# Antibody variants against a YlxR domain-containing protein

The target was a YlxR domain-containing protein from Chloroflexota.

Target sequence (residues named without a prefix): MKGASRPDRSTAVTQTAKKKKGPRQKHVPQRTCVACRHTDAKRTLIRLVRDADARVHIDPTGKRNGRGAYLCNDPACWDQALRRHALERALRVSALHPDDLAALEAYARTLPSVTGVK

Starting Fv (heavy chain H: and light chain L:, each numbered sequentially): VH: EVQLVESGGGLVKPGGSLRLSCAASGFTFSSYYMHWVRQTPEKRLEWVATISKYGFFTYFPDSVKGRFTISRDNAKNSLYLQMNSLRAEDTAVYYCARNDGLTLENLSEGLDVWGQGTTVTVSS VL: DIVMTQTPLSLSVTPGQPASISCKSSQRLVDFDDNIFLNWYLQKPGQSPQLLIYYASKRFSGVPDRFSGSGSGTDFTLKISRVEAEDVGVYYCMQTLQYPQTFGGGTKVEIK

None of these binders was made or assayed; all structures and effects on binding are predictions.

## Step 1: H:Phe57→Arg, H:Tyr59→Ile and H:Leu104→Lys

In CDR-H2, H:Phe57 lay against Pro75, Trp78, Asp79, Leu82, Glu105 and Ala108, and H:Tyr59 hydrogen-bonded to Asp79. H:Leu104, in CDR-H3, rested on His85.

With all three replaced, the antibody was far less likely to bind than the start, by the model, and no reliable pose emerged. Putting charged arginine into a largely nonpolar patch may have been costly, though the replacements could not be judged separately.

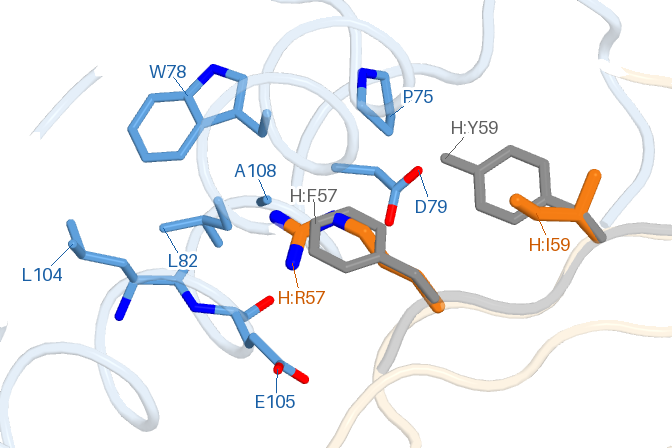
H:Phe57→Arg and H:Tyr59→Ile are overlaid on the earlier pose, with old side chains gray, new ones orange and target residues, including Trp78, Asp79, Leu82 and Glu105, blue. Each close-up shows one of several predicted models, with close polar atoms joined by dashes; the text goes by what most predictions agree on, which may be fewer bonds.

## Step 2: H:Tyr33→Lys, H:Phe57→Val and L:Phe37→Trp

H:Tyr33, in CDR-H1, hydrogen-bonded to Asp79 and leaned on Arg83. H:Phe57 covered the patch around Trp78, and L:Phe37, in CDR-L1, touched Arg84.

The model rated this variant far less likely to bind than the start and could not place it with confidence. Lysine may have been repelled by Arg83, and valine may have been too short to cover the patch.

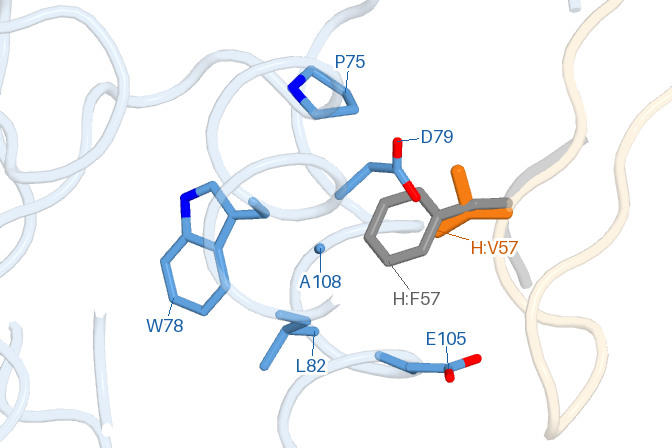
H:Phe57→Val is overlaid on the earlier pose among target Pro75, Trp78, Asp79 and Leu82.

## Step 3: H:Leu102→Gly

H:Leu102, in CDR-H3, pressed against Arg83 and made a backbone hydrogen bond to His85.

Removing its side chain made the design far more likely to bind, by the model, and this became the best design so far. Glycine only grazed His85, but H:Asn99 gained a hydrogen bond to Arg83, and H:Lys53 reached Leu101 and bonded through its backbone to Glu105. L:Tyr99 stopped packing against Arg83. The leucine had probably crowded the interface, and a smaller, more flexible residue may have let the loops settle.

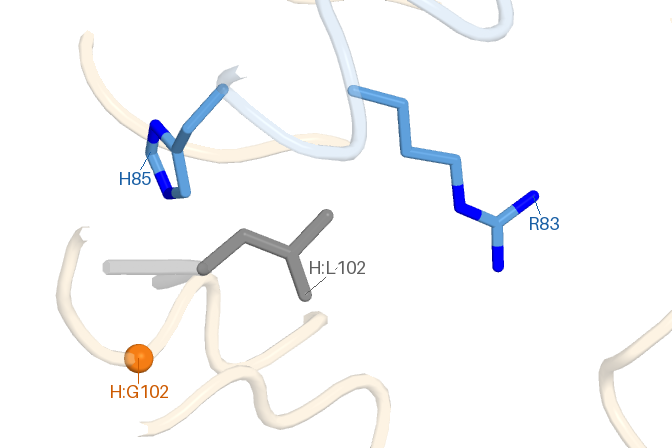
H:Leu102→Gly is shown beside target Arg83 and His85.

## Step 4: H:Glu109→Asp and L:Phe32→Val

H:Glu109, in CDR-H3, lay along Arg83 and Arg84 and formed salt bridges with both. L:Phe32, in CDR-L1, covered Ala35, Cys36 and Arg37.

By the model, the pair was less likely to bind than the best design so far. Aspartate kept both salt bridges but no longer packed against Arg83, while valine reached only Arg37. Reduced surface contact plausibly outweighed a new salt bridge between H:Lys53 and Glu88.

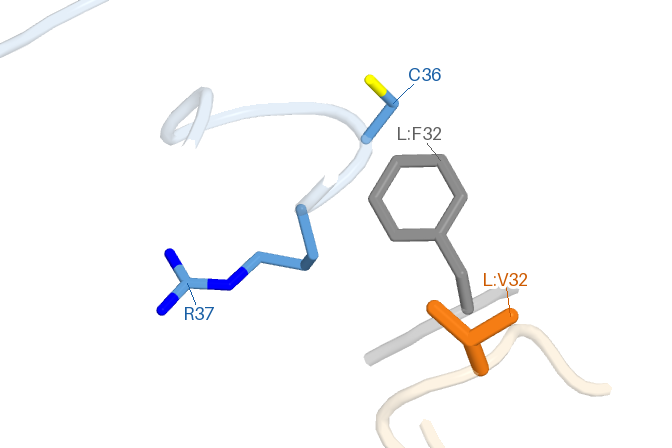
L:Phe32→Val is shown near target Cys36 and Arg37, with the old binder overlaid on the new pose.

## Step 5: H:Phe57→Leu, H:Asn99→Leu and L:Phe37→Tyr

H:Phe57 touched Pro75, Trp78, Asp79, Glu105 and Ala108. H:Asn99, in CDR-H3, hydrogen-bonded to Arg83, and L:Phe37 rested on Arg84.

This combination was more likely to bind in the model, and all three replacements were carried forward. H:Leu57 met Asp79, Ala108 and Arg109, H:Leu99 lay against Arg83, and L:Tyr37 stayed on Arg84. L:Asp31 gained a salt bridge to Arg84 and L:Tyr99 a hydrogen bond to Asp79, while L:Asp33 lost its bridge to Arg37. A better fit along the helix bearing Asp79 and Arg84 may explain the gain, which could not be assigned to one replacement.

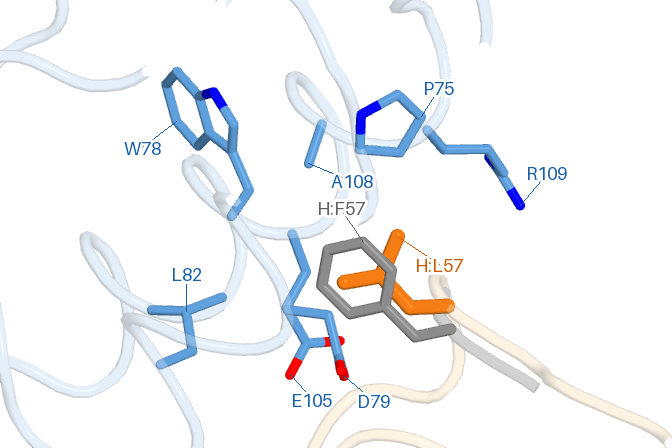
H:Phe57→Leu is shown among target Trp78, Asp79, Ala108 and Arg109.

## Step 6: H:Ser52→Phe and H:Phe56→Gly

Both CDR-H2 residues hydrogen-bonded to Glu105, H:Phe56 through its backbone. Its ring also covered Glu105, Ala106 and Arg109.

Binding became far less likely, according to the model. H:Phe52 touched Asp79, Leu82 and Glu105 without the serine's hydrogen bond, and glycine retained only the backbone bond. H:Tyr33 also lost its bond to Asp79. Bulk at one position and a gap at the other probably spoiled the fit around Glu105.

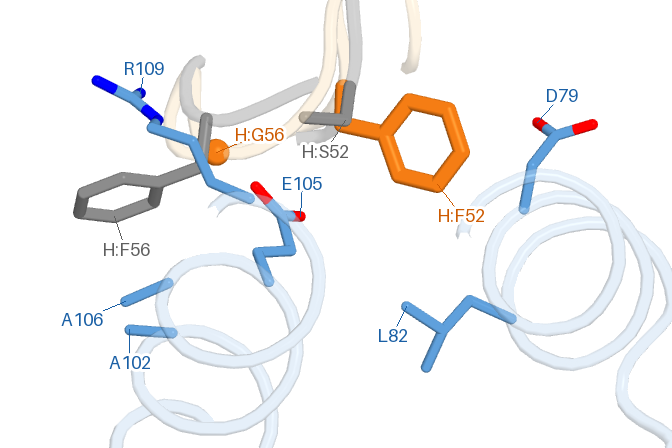
H:Phe56→Gly and H:Ser52→Phe are shown with target Asp79, Leu82, Glu105, Ala106 and Arg109.

## Step 7: H:Leu57→Val and H:Leu99→Pro

H:Leu57 contacted Asp79, Ala108 and Arg109, and H:Leu99 contacted Arg83.

The model found this variant far less likely to bind than the best design so far and gave no dependable pose. Valine has less reach than leucine, and proline restricts the backbone and removes its amide hydrogen, so either could have disturbed a binding loop.

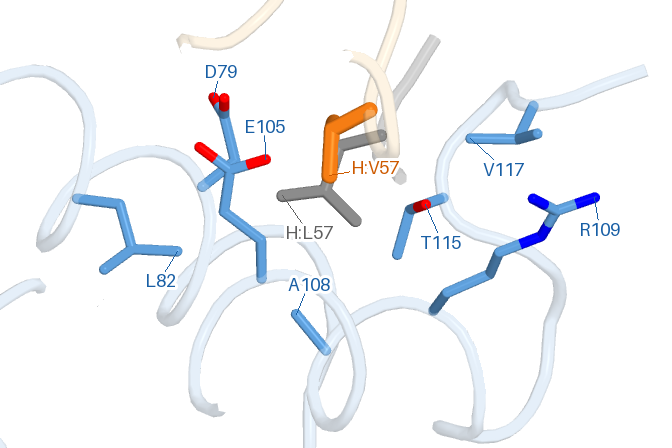
H:Leu57→Val is shown near target Asp79, Leu82, Ala108 and Arg109.

## Step 8: H:Ser52→Gly and L:Leu97→Pro

H:Ser52 held Glu105 by a hydrogen bond, whereas L:Leu97, in CDR-L3, only brushed Arg84.

The result was far less likely to bind, by the model. Glycine scarcely reached Glu105, and proline made marginal contact with Gln80 and Arg84. Both H:Tyr33 and H:Leu57 let go of Asp79. Loss of the serine hydroxyl may have loosened the heavy chain's hold, although proline could also have contributed.

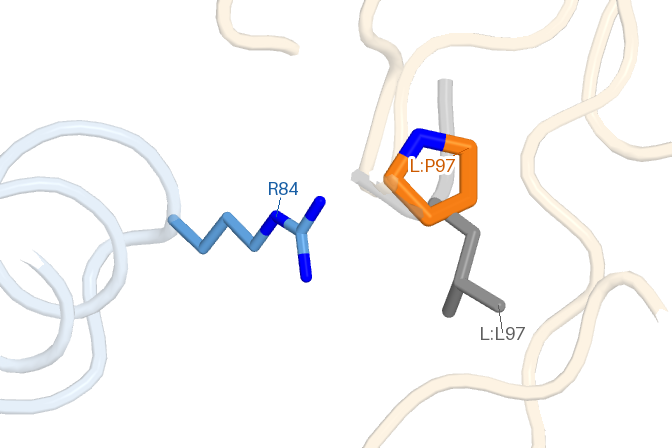
L:Leu97→Pro is shown beside target Arg84.

## Step 9: H:Tyr54→Phe

H:Tyr54, in CDR-H2, lay over Leu101, Ala102 and Glu105, with a backbone hydrogen bond to Glu105.

Without the hydroxyl, the design was about as likely to bind in the model, and tyrosine was retained. Phenylalanine preserved these contacts and added Pro98, suggesting that the ring and backbone did the work here.

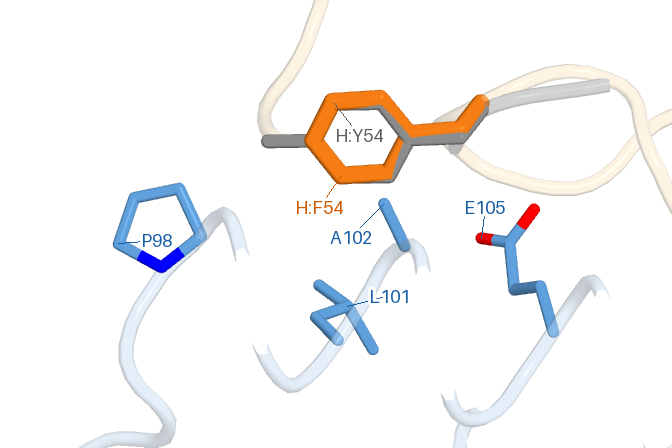
H:Tyr54→Phe is shown with target Pro98, Leu101, Ala102 and Glu105.

## Step 10: H:Leu104→Arg

H:Leu104 sat against His85 and Glu88.

The modelled likelihood of binding hardly moved, and leucine stayed. Arginine touched His85 and Arg89 and hydrogen-bonded to the backbone of Glu88. The new bond may have merely repaid the cost of ordering and partly desolvating a long, charged side chain.

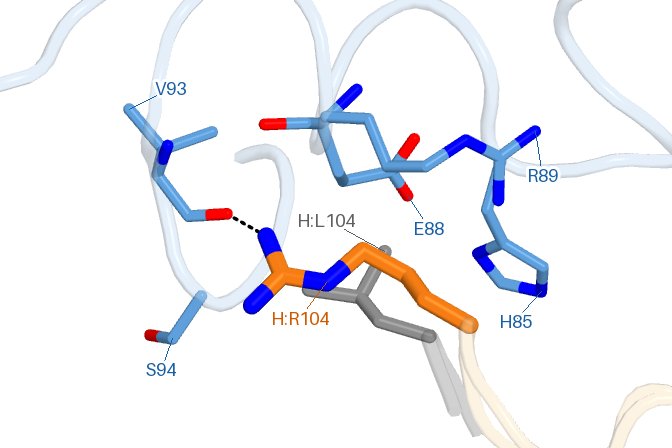
H:Leu104→Arg is shown near target His85, Glu88 and Arg89.

## Step 11: H:Thr103→Gln and H:Glu109→Trp

Within CDR-H3, H:Thr103 had no lasting contact with the target, while H:Glu109 paired with Arg83 and Arg84.

These replacements left the antibody less likely to bind, by the model. Glutamine was also unengaged. Tryptophan spread over Arg83, Arg84 and His85 but could form no salt bridge, and hydrogen bonds from L:Thr96 to Arg84 and L:Tyr99 to Arg83 disappeared. Aromatic surface was apparently a poor substitute for negative charge beside these arginines.

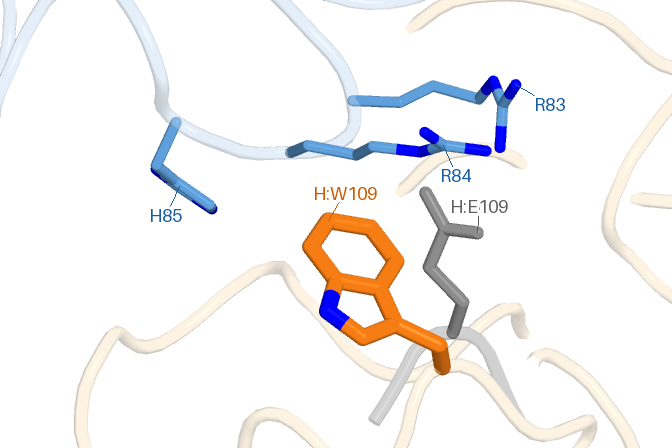
H:Glu109→Trp is shown with target Arg83, Arg84 and His85.

## Step 12: H:Gly101→Thr and H:Leu107→Pro

In the same loop, H:Gly101 made a backbone hydrogen bond to His85, and H:Leu107 leaned on Arg84 and His85.

The model judged this variant more likely to bind, making it the best design so far. Threonine kept the bond and added contact with Arg83, proline only skimmed His85, and H:Gly102 gained its own backbone bond to His85. H:Leu99 left Arg83, and H:Glu109 lost its bridge to Arg84. Both new residues restrict the backbone, so together they may have steadied a loop shape suited to His85.

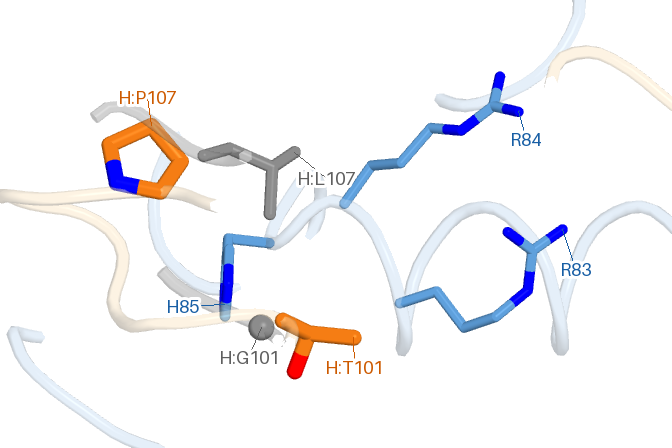
H:Gly101→Thr and H:Leu107→Pro are shown beside target Arg83, Arg84 and His85.

## Step 13: H:Tyr33→Ala, L:Phe32→Asp and L:Tyr37→Gln

H:Tyr33 linked Asp79 and Arg83, L:Phe32 covered Cys36 and Arg37, and L:Tyr37 lay on Arg84.

Without these rings, the design was far less likely to bind, by the model. The pose shifted, alanine made no stable contact, and glutamine hardly reached Arg84. Aspartate stayed on Cys36 and Arg37 and bonded to the Cys36 backbone, so the missing tyrosines seemed the likelier cause, though neither was changed alone.

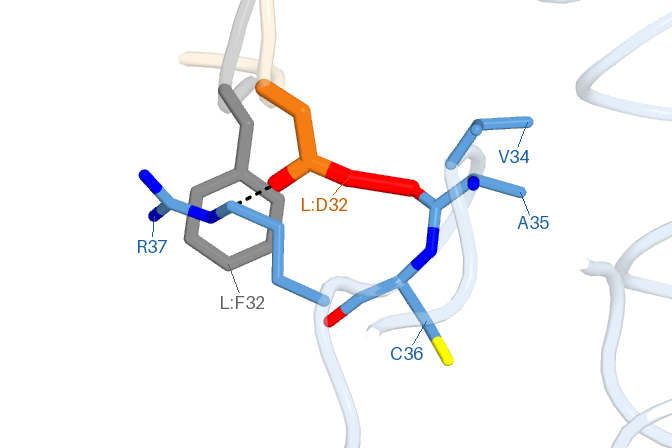
L:Phe32→Asp is shown with target Val34, Ala35, Cys36 and Arg37.

## Step 14: H:Leu104→Arg

In the loop now carrying H:Thr101 and H:Pro107, H:Leu104 touched His85, Glu88 and Arg89.

The model again saw binding as about equally likely, and the replacement was not kept. Arginine lay against Glu88 and Arg89 and bonded to the backbone of Val93. Similar outcomes in two backgrounds suggested a site that accepted either long side chain.

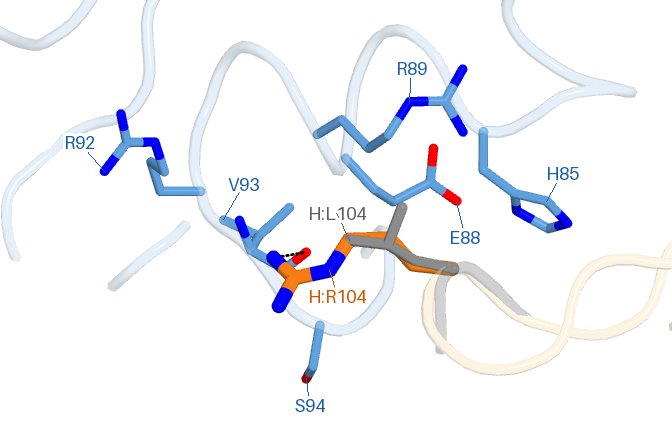
H:Leu104→Arg is shown among target His85, Glu88, Arg89 and Val93.

## Step 15: H:Lys53→Tyr, H:Thr103→Asn and L:Tyr99→Asn

H:Lys53, in CDR-H2, touched Leu101 and bonded through its backbone to Glu105. H:Thr103 brushed His85, and L:Tyr99, in CDR-L3, hydrogen-bonded to Asp79 and Arg83.

By the model, this variant was about as likely to bind as the best design so far, which remained in place. H:Tyr53 kept the lysine's contacts and added packing and a hydrogen bond at Leu82. H:Asn103 remained peripheral, and L:Asn99 exchanged both bonds for contact with Lys118. Gains and losses may have cancelled.

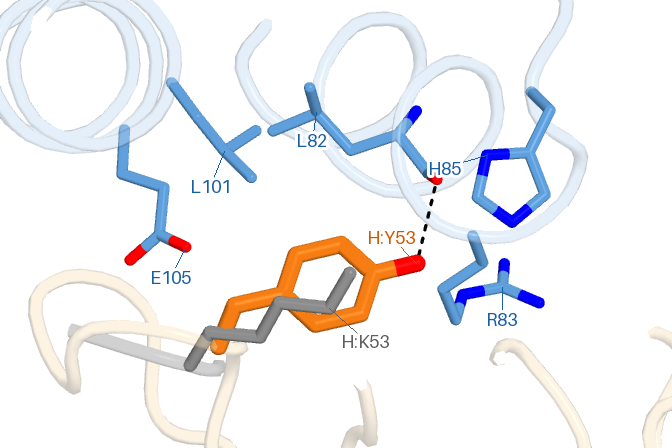
H:Lys53→Tyr is shown near target Leu82, Leu101 and Glu105.

## Step 16: H:Ser52→Trp and L:Tyr37→Trp

H:Ser52 hydrogen-bonded to Glu105, and L:Tyr37 rested against Arg84.

The two tryptophans made binding less likely in the model. The pose moved, with H:Trp52 on Ala108 and Arg109 and L:Trp37 still on Arg84. H:Lys53 and H:Tyr54 made new polar contacts with Glu105 but both left Leu101. The serine's place was probably too tight for an indole ring, although the light-chain replacement may have shared the cost.

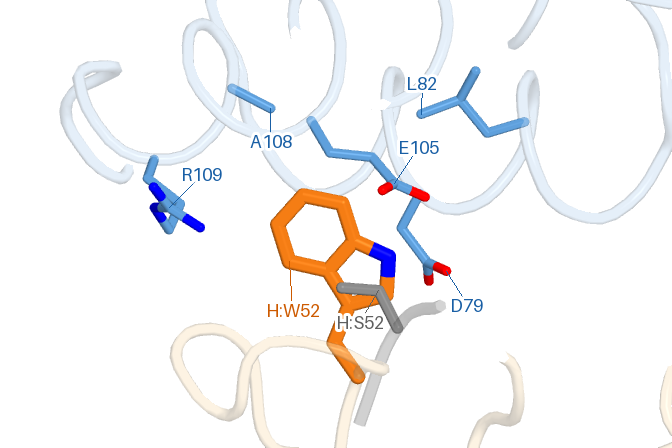
H:Ser52→Trp is shown with target Asp79, Leu82, Glu105, Ala108 and Arg109.

## The resulting design

The best design overall came from step 12 and was far more likely to bind than the start, by the model, with a confidently predicted interface. It carried H:Phe57→Leu, H:Asn99→Leu, H:Gly101→Thr, H:Leu102→Gly, H:Leu107→Pro and L:Phe37→Tyr.

Its sequence: VH: EVQLVESGGGLVKPGGSLRLSCAASGFTFSSYYMHWVRQTPEKRLEWVATISKYGFLTYFPDSVKGRFTISRDNAKNSLYLQMNSLRAEDTAVYYCARLDTGTLENPSEGLDVWGQGTTVTVSS VL: DIVMTQTPLSLSVTPGQPASISCKSSQRLVDFDDNIYLNWYLQKPGQSPQLLIYYASKRFSGVPDRFSGSGSGTDFTLKISRVEAEDVGVYYCMQTLQYPQTFGGGTKVEIK

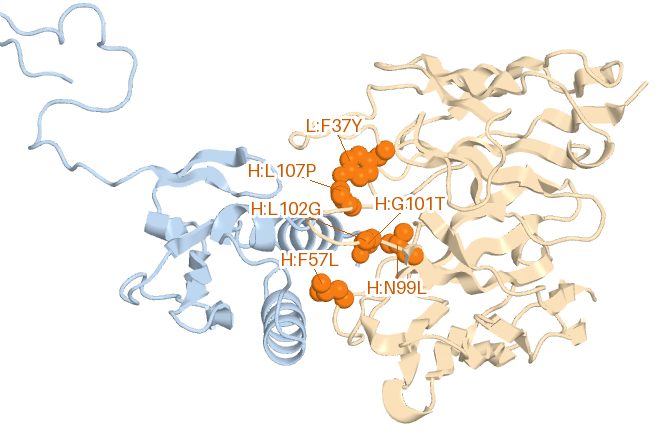
The whole final complex is shown with the target pale blue, the binder pale orange and side chains that differ from the start as orange spheres.

## What this target wants from a binder

The predictions favored a binder that held both the stretch from Asp79 to His85 and the helix around Glu105. The first suited tyrosine at H:33, bonding to Asp79 and lying on Arg83, tyrosine at L:37 against Arg84, and acidic residues at H:109 and L:31 facing the arginines. His85 was met by the CDR-H3 backbone. There, glycine at H:102 gave the only large gain traceable to one replacement, and threonine at H:101 with proline at H:107 helped as a pair.

Around Glu105, the predictions favored a small hydrogen-bonding serine at H:52, backbone bonds from H:53 to H:56, and rings at H:54 and H:56. Leucine at H:57 reached both helices and was favored together with H:Leu99 and L:Tyr37. There was room for phenylalanine at H:54 or arginine at H:104.

The choices to avoid all appeared in combinations, so their individual costs remained uncertain. The predictions disfavored variants with glycine or a large ring at H:52, valine or arginine at H:57, proline at H:99 or L:97, or tryptophan at H:109 or L:37, as well as those that gave up the ring at H:33, H:56 or L:32.